# Design review: a nanobody against the KH domain of CBG24701

A single methionine is the most distinctive residue on the face considered here. It sits on a helix among small and greasy neighbors, with an acidic residue close by. The target is the KH domain of the *Caenorhabditis briggsae* ankyrin repeat and KH domain-containing protein CBG24701; KH domains are best known for binding nucleic acids.

Target sequence: VKAYEFTVPGKIVSRVIGKSGSNINAVREATLAQIEIDKLCGSKEDDRHITVRGSADVVSMAVNII

The methionine is Met61. Around it lie Ala30, Leu32, Asp57, Val58, Ser60, Asn64 and Ile65, with Asn23, Ala26 and Val27 further along.

The binder is a nanobody, numbered sequentially along the chain shown.

Starting binder: EVQLVESGGGLVQAGGSLRLSCAASGSTSSTILMGWYRQAPGKQRVVVASINTGGLSIYSNSVKGRFTISRDNAKNTVYLQMNSLKPEDTAVYYCWLLTRDFDFYWGQGTQVTVSS

Folding the sequences together gives this model.
Amino acid sequence: VKAYEFTVPGKIVSRVIGKSGSNINAVREATLAQIEIDKLCGSKEDDRHITVRGSADVVSMAVNII
Amino acid sequence: EVQLVESGGGLVQAGGSLRLSCAASGSTSSTILMGWYRQAPGKQRVVVASINTGGLSIYSNSVKGRFTISRDNAKNTVYLQMNSLKPEDTAVYYCWLLTRDFDFYWGQGTQVTVSS
Repeated sequence: VKAYEFTVPGKIVSRVIGKSGSNINAVREATLAQIEIDKLCGSKEDDRHITVRGSADVVSMAVNII
Repeated sequence: EVQLVESGGGLVQAGGSLRLSCAASGSTSSTILMGWYRQAPGKQRVVVASINTGGLSIYSNSVKGRFTISRDNAKNTVYLQMNSLKPEDTAVYYCWLLTRDFDFYWGQGTQVTVSS
């Protein structure tokens, strides 16, 4: 199992998550990846941390989509 | 708008093979990922396999080593080669497509039945 962490600008996070989590749930289902996004870090404009876990191929595929 | 056309399902004996095809048409230039889900009666849908435009593929553990997903980028078509089929592979198999804008498209599904 590999874990890959990266940051995404706050303005991008809403696109990644989508309405009611629709986009991020689609990525989770399509790639089998475990995807965690940090709780709010104090300001919603701040970068958010995303952690993607899975096999190397799973992680690569999910990160490429994001 | 994207349309997905599935073919290749059917009835097969355990140990046999089938090849599913899914042709995508319409506004396909933004496609980033295609794949297959399946749903057996009374069970949740599960991912079977996914493939990106670069040819990277992933498989669920239950089909690894038996199923192979492939794609023809020129035709926007994906294939699922299913070998060593087992009765537990019996399900409706759905082709799906994800675009860069996070739009999901789904086919009507094709029935695969594996008899013992």

Structures and binding effects alike are computed, not measured, and any of them may be mistaken. The starting design has no reliable modelled pose, so its contacts are unknown. It serves as the first baseline.

## L56S + L98F

This candidate changes Leu56 in CDR2 and Leu98 in CDR3. With L56S + L98F in place, predicted binding to the target is weaker than for the baseline, which stays. Neither version has a dependable pose, so contacts cannot explain the result. Serine does give up leucine's greasy bulk, which may matter.

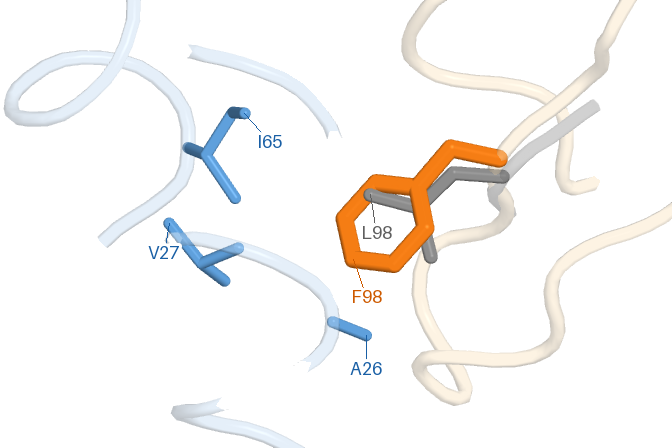
Close-up of L98F, with the old side chain in gray, the new one in orange and the target's Ala26, Val27 and Ile65 in blue. Only one of the repeated predictions is pictured each time, with dashes for its possible hydrogen bonds; the description keeps to bonds found in a majority of the models.

## L56V + S57Y + I58W + F104G

Three swaps fall in CDR2 and one, F104G, in CDR3. Scoring L56V + S57Y + I58W + F104G suggests poorer binding to the target, and the baseline is kept. Again there is no trustworthy pose before or after. Adding two large aromatics to one loop may crowd it, but the four swaps cannot be separated.

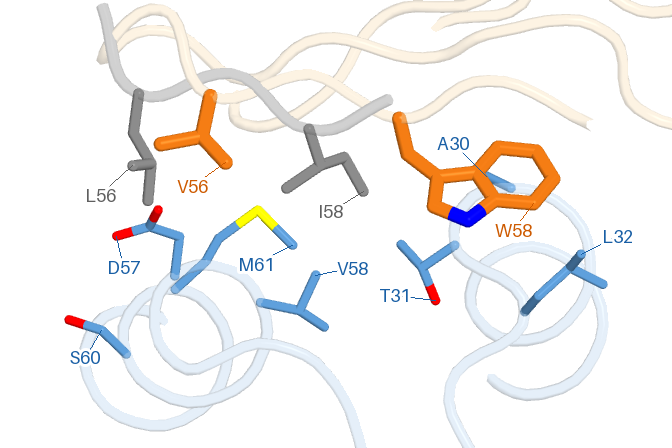
Close-up of I58W and L56V near the target's Ala30, Thr31, Leu32, Asp57, Val58, Ser60 and Met61.

## S50T + I58V + D101T + F102Y

Two swaps are in CDR2 and two in CDR3. Together, S50T + I58V + D101T + F102Y appear beneficial to binding, by prediction, and all four are carried forward.

A usable pose now emerges. Binder Thr50 hydrogen-bonds to the backbone of target Ala30 and rests against Ala30 and Met61. Binder Val58 lies against target Asp57, Val58 and Met61. Binder Tyr102 covers target Asn23 and Val27 and hydrogen-bonds to the backbone of Ile65, while Thr101 makes no lasting contact. The polar group that tyrosine has and phenylalanine lacks probably helps, though no single swap can be credited.

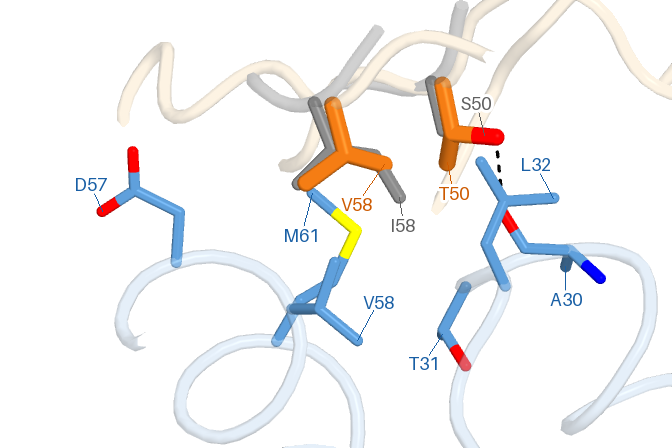
Close-up of I58V and S50T beside the target's Ala30, Thr31, Leu32, Asp57, Val58 and Met61.

## I32L + N52D

I32L is in CDR1 and N52D in CDR2. My guess, from the modelling, is that I32L + N52D weakens binding; the baseline stands. The contacts do not show why. Residue 32 keeps its packing against target Ile65, and residue 52 goes from grazing target Met61 to packing against it. Binder Tyr102 even gains contact with Ile65.

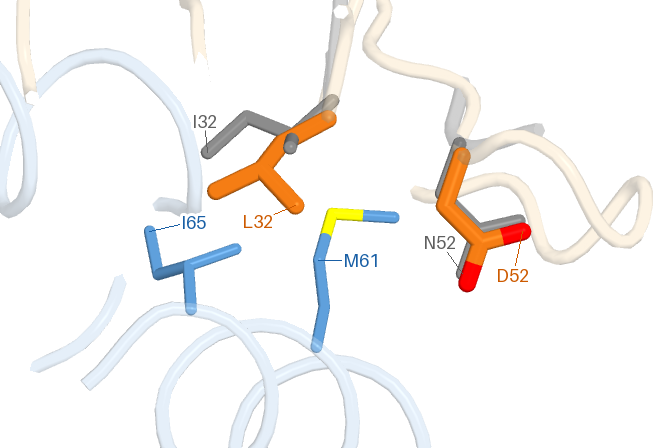
Close-up of I32L and N52D with the target's Met61 and Ile65.

## I32L + F104E

The same CDR1 swap returns, now with F104E in CDR3. Compared with the baseline, I32L + F104E in the binder produces tighter predicted binding, and both swaps are adopted.

Leu32 still packs on target Ile65. Phe104 only grazed target Ala26; Glu104 packs against it. Elsewhere, binder Asn52 now packs on Met61 and hydrogen-bonds to Asn64, and Val47 reaches Ala30. In exchange, the salt bridge from binder Arg45 to target Glu29 disappears, as do Thr50's contact with Met61 and Val58's with Asp57. A charged side chain may tolerate this partly exposed spot better than a greasy ring.

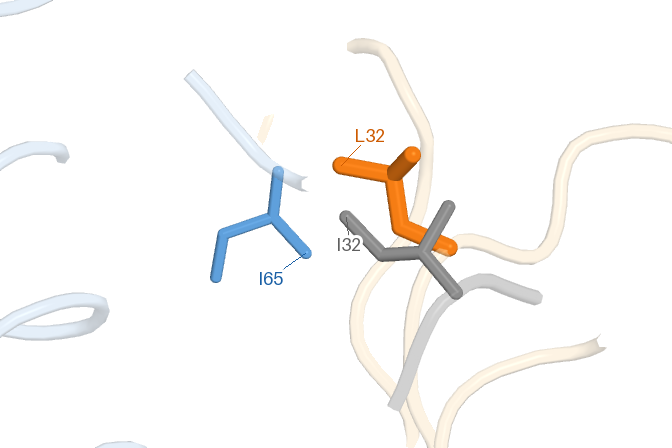
Close-up of I32L against the target's Ile65.

## L32F + Y102H

One swap is in CDR1, the other in CDR3. Following L32F + Y102H, the complex with the target is predicted to be far less stable, so the baseline holds. It had Leu32 on target Ile65, and Tyr102 on Asn23 and Val27 with a hydrogen bond to Ile65's backbone. The candidate has no reliable pose. Histidine's smaller, more polar ring may fill tyrosine's place poorly.

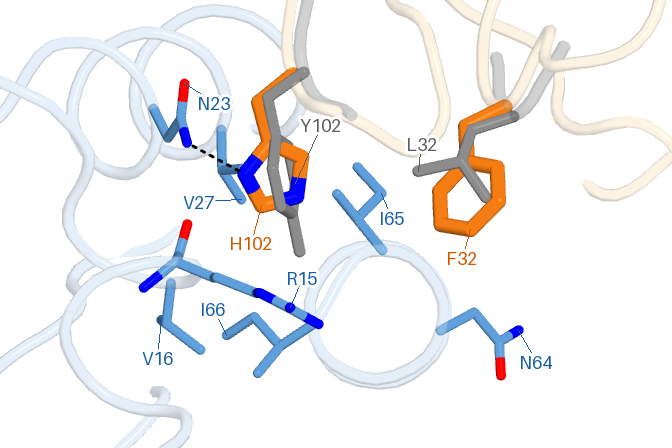
Close-up of Y102H and L32F near the target's Arg15, Val16, Asn23, Val27, Asn64, Ile65 and Ile66.

## T50W + S57M

Both swaps are in CDR2. With T50W + S57M in place, predicted binding is much weaker than for the baseline, which remains. There, Thr50 hydrogen-bonds to the backbone of target Ala30 and packs on that residue, while Ser57 only brushes Asp57 and Met61. No dependable pose survives the swaps. Tryptophan is probably too big for a spot that a small threonine fills.

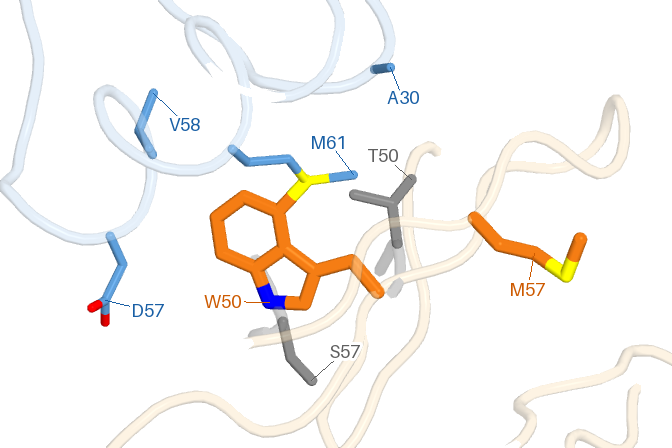
Close-up of T50W and S57M by the target's Ala30, Asp57, Val58 and Met61.

## L33I + L56Y + L98V + Y102F

This candidate spans all three CDRs. Scoring L33I + L56Y + L98V + Y102F suggests far poorer binding to the target, and none is kept. In the baseline, Leu33 packs on target Met61 and Ile65, Leu56 on Ser60 and Met61, and Tyr102 holds its usual place; Leu98 has no steady contact. The new pose is unreliable. Y102F removes the group behind a hydrogen bond, a plausible part of the loss.

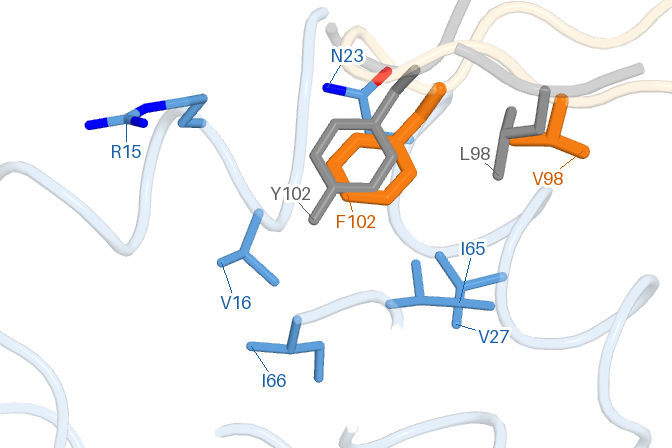
Close-up of Y102F and L98V with the target's Arg15, Val16, Asn23, Val27, Ile65 and Ile66.

## L32F + V58R

L32F returns, joined by V58R in CDR2. Together, L32F + V58R appear strongly detrimental to binding in the model; the baseline is unchanged. Its Leu32 packs on target Ile65 and its Val58 on target Val58 and Met61, but the candidate has no trustworthy pose. A long, charged arginine is likely a poor stand-in for valine against greasy neighbors.

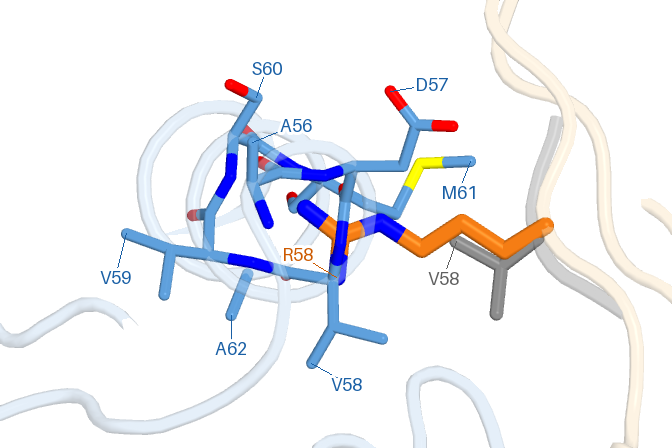
Close-up of V58R, laid onto the earlier design's pose, with the target's Ala56, Asp57, Val58, Val59, Ser60, Met61 and Ala62.

## N52H + Y102H

N52H is in CDR2 and Y102H in CDR3. My guess, again from computation, is that N52H + Y102H weakens binding severely, and neither swap is kept. The baseline's Asn52 packs on target Met61 and hydrogen-bonds to Asn64, and its Tyr102 bonds to Ile65's backbone. The candidate's pose is too uncertain to show what replaces them. Losing tyrosine's larger ring could again contribute.

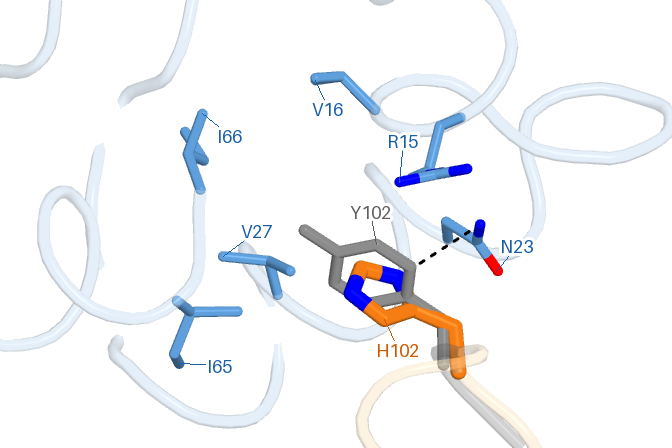
Close-up of Y102H around the target's Arg15, Val16, Asn23, Val27, Ile65 and Ile66.

## L56A + Y59W

Both swaps are in CDR2. Compared with the baseline, L56A + Y59W produces much looser predicted binding, and the baseline stays. Leu56 packs on target Ser60 and Met61; Ala56 just grazes Met61. Residue 59 touches target Leu32 lightly in either form, and Asn52 loses its hydrogen bond to Asn64. Alanine is probably too small to cover the methionine.

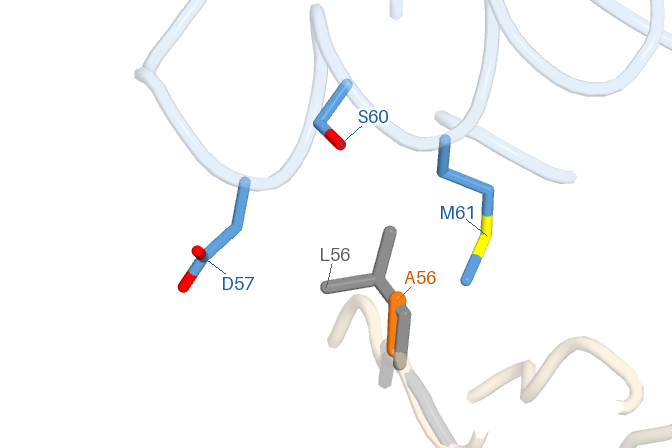
Close-up of L56A with the target's Asp57, Ser60 and Met61.

## L33I + I51M + S57K + Y102F

One swap is in CDR1, two are in CDR2 and one is in CDR3. Following L33I + I51M + S57K + Y102F, the complex is predicted to be less stable, and the baseline is retained.

Ile33 keeps target Met61 but loses Ile65. Residues 51 and 57 keep only light contacts. Phe102 still packs on Asn23 and Val27 and adds Val16 and Ile65, but the hydrogen bond to Ile65's backbone is gone, as is Glu104's packing on Ala26. The extra greasy contact may not repay the lost polar one.

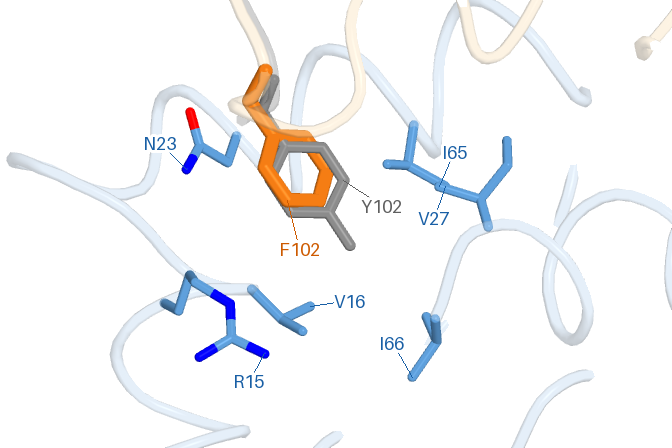
Close-up of Y102F near the target's Arg15, Val16, Asn23, Val27, Ile65 and Ile66.

## T50M + V58I

Both swaps enlarge CDR2 side chains. With T50M + V58I in place, predicted binding is far weaker than for the baseline, which holds. There, Thr50 bonds to Ala30's backbone and Val58 packs on target Val58 and Met61; here the pose is unreliable. Methionine cannot supply threonine's side-chain hydrogen bond, a likely cost.

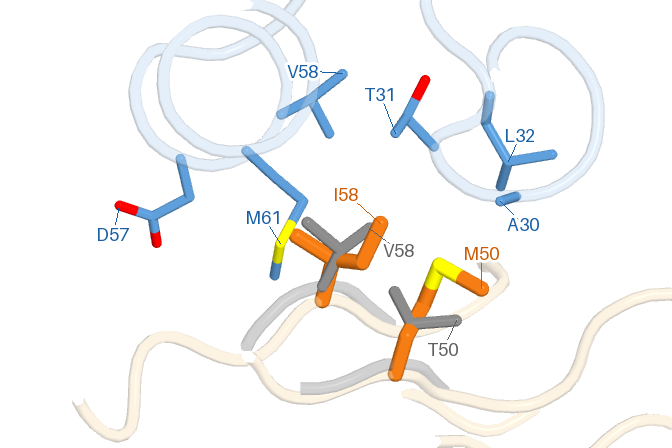
Close-up of V58I and T50M with the target's Ala30, Thr31, Leu32, Asp57, Val58 and Met61.

## Y59I + Y102H

Y59I is in CDR2 and Y102H in CDR3. Scoring Y59I + Y102H suggests much poorer binding to the target, and the baseline continues. Tyr59 merely brushes target Leu32, whereas Tyr102 has both packing and a hydrogen bond to lose. With no dependable new pose, the change at 102 is only the likelier culprit.

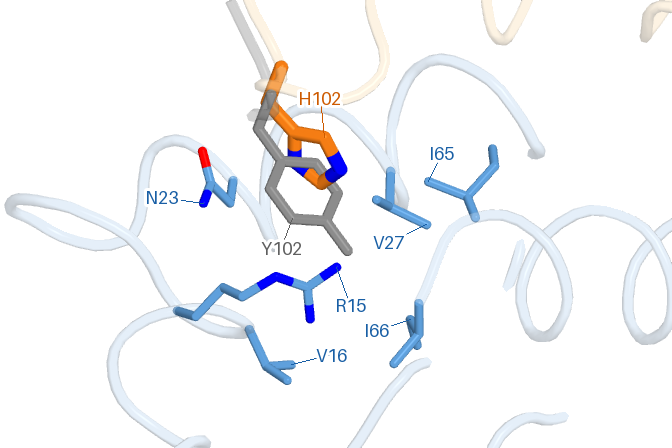
Close-up of Y102H beside the target's Arg15, Val16, Asn23, Val27, Ile65 and Ile66.

## L32Y + Y59G

L32Y is in CDR1 and Y59G in CDR2. Together, L32Y + Y59G appear detrimental to binding, by prediction, and are dropped. Yet Tyr32 packs on target Asn64 and Ile65 and hydrogen-bonds to both backbones. Binder Val58 gains Asp57, and Tyr102 gains Arg15 and Ile65. Asn52 loses Met61 and its bond to Asn64, while Gly59 still grazes Leu32. On balance, the contacts do not account for the result.

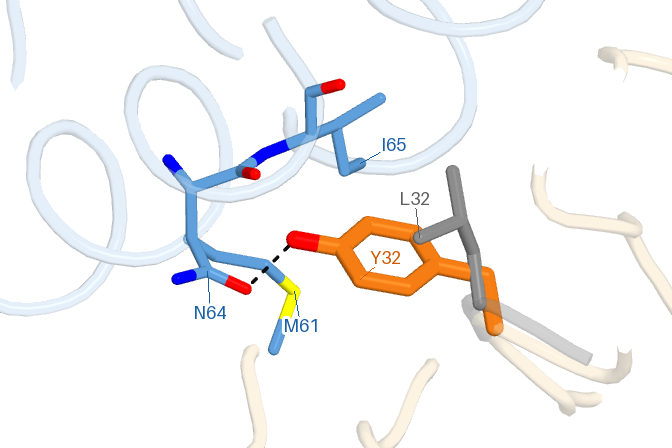
Close-up of L32Y with the target's Met61, Asn64 and Ile65.

## L98R + E104G

Both swaps are in CDR3. My guess, on the model's evidence, is that L98R + E104G weakens binding greatly; the baseline stays. Leu98 has no steady contact there, but Glu104 packs on target Ala26. The candidate lacks a reliable pose. Glycine has no side chain to offer Ala26, which may be part of the loss.

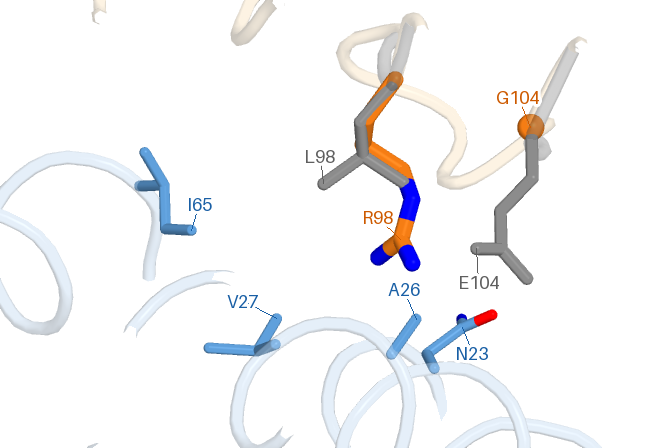
Close-up of L98R and E104G, laid onto the earlier design's pose, with the target's Asn23, Ala26, Val27 and Ile65.

## N52D + T99D

N52D comes back in CDR2, now paired with T99D in CDR3. Compared with the baseline, N52D + T99D produces tighter predicted binding, and both swaps are carried forward.

The direct contacts hardly explain it. Asp52 only grazes target Met61 and Asn64, giving up asparagine's packing and hydrogen bond, and residue 99 has no steady contact before or after. Nearby, binder Thr50 regains Met61 and Val58 regains Asp57.

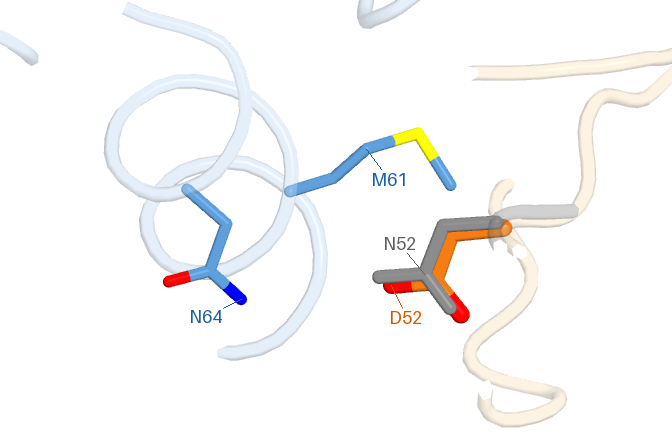
Close-up of N52D with the target's Met61 and Asn64.

## L56R + Y59L + W96H + T101P

Two swaps are in CDR2 and two in CDR3. Following L56R + Y59L + W96H + T101P, the complex is predicted to be far less stable, and the baseline stands.

Arg56 keeps leucine's contacts with target Asp57, Ser60 and Met61, and Leu59 still brushes Leu32. But Trp96 packed on Ala30 and His96 does not; Pro101 loses a light touch on Asn23. Thr50 loses Met61, Val58 loses Asp57, and Tyr102 loses its hydrogen bond, despite new packing on Ile65 by Leu98 and Tyr102. Histidine's smaller ring probably covers less of the surface.

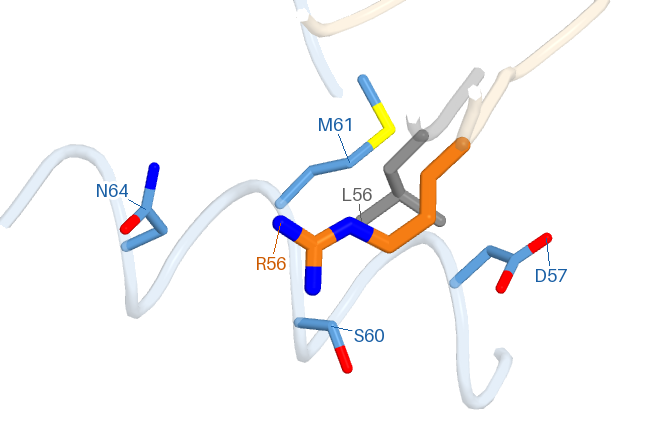
Close-up of L56R near the target's Asp57, Ser60, Met61 and Asn64.

## The best design

The overall best is the candidate that added N52D + T99D. It is predicted to bind far better than the starting design, with moderate confidence in its interface. Relative to the start it carries I32L, S50T, N52D, I58V, T99D, D101T, F102Y and F104E.

Final binder: EVQLVESGGGLVQAGGSLRLSCAASGSTSSTLLMGWYRQAPGKQRVVVATIDTGGLSVYSNSVKGRFTISRDNAKNTVYLQMNSLKPEDTAVYYCWLLDRTYDEYWGQGTQVTVSS

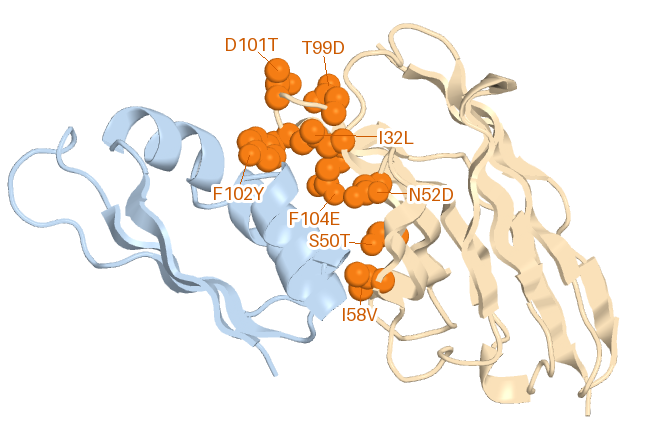
The whole final complex, target in pale blue and binder in pale orange, with the side chains that differ from the start as orange spheres.

## What this target wants from a binder

The predictions favor a snug, mostly greasy CDR2 over target Met61. At 56 they favor leucine: serine, valine, tyrosine, alanine and arginine all appear in losing candidates, and arginine does so even with its contacts intact. At 58 they favor compact valine over isoleucine, tryptophan or arginine. At 50, a small side chain that can hydrogen-bond suits Ala30's backbone; tryptophan and methionine are best avoided.

In CDR3, tyrosine at 102 is the most consistent preference, combining packing on Asn23 and Val27 with a hydrogen bond to Ile65's backbone. Histidine and phenylalanine lose in every combination tried. Tryptophan at 96 supports Ala30, and glutamate at 104 suits Ala26 better than glycine seems to.

In CDR1, leucines at 32 and 33 serve Ile65, with 33 also reaching Met61. Larger aromatics at 32 and isoleucine at 33 are not favored.

These lessons keep their doubt, because every swap was tested in company. Aspartate at 52 is the least settled: it features in one losing pair and one winning pair. Testing it alone, along with Y102F and L56A, would teach the most.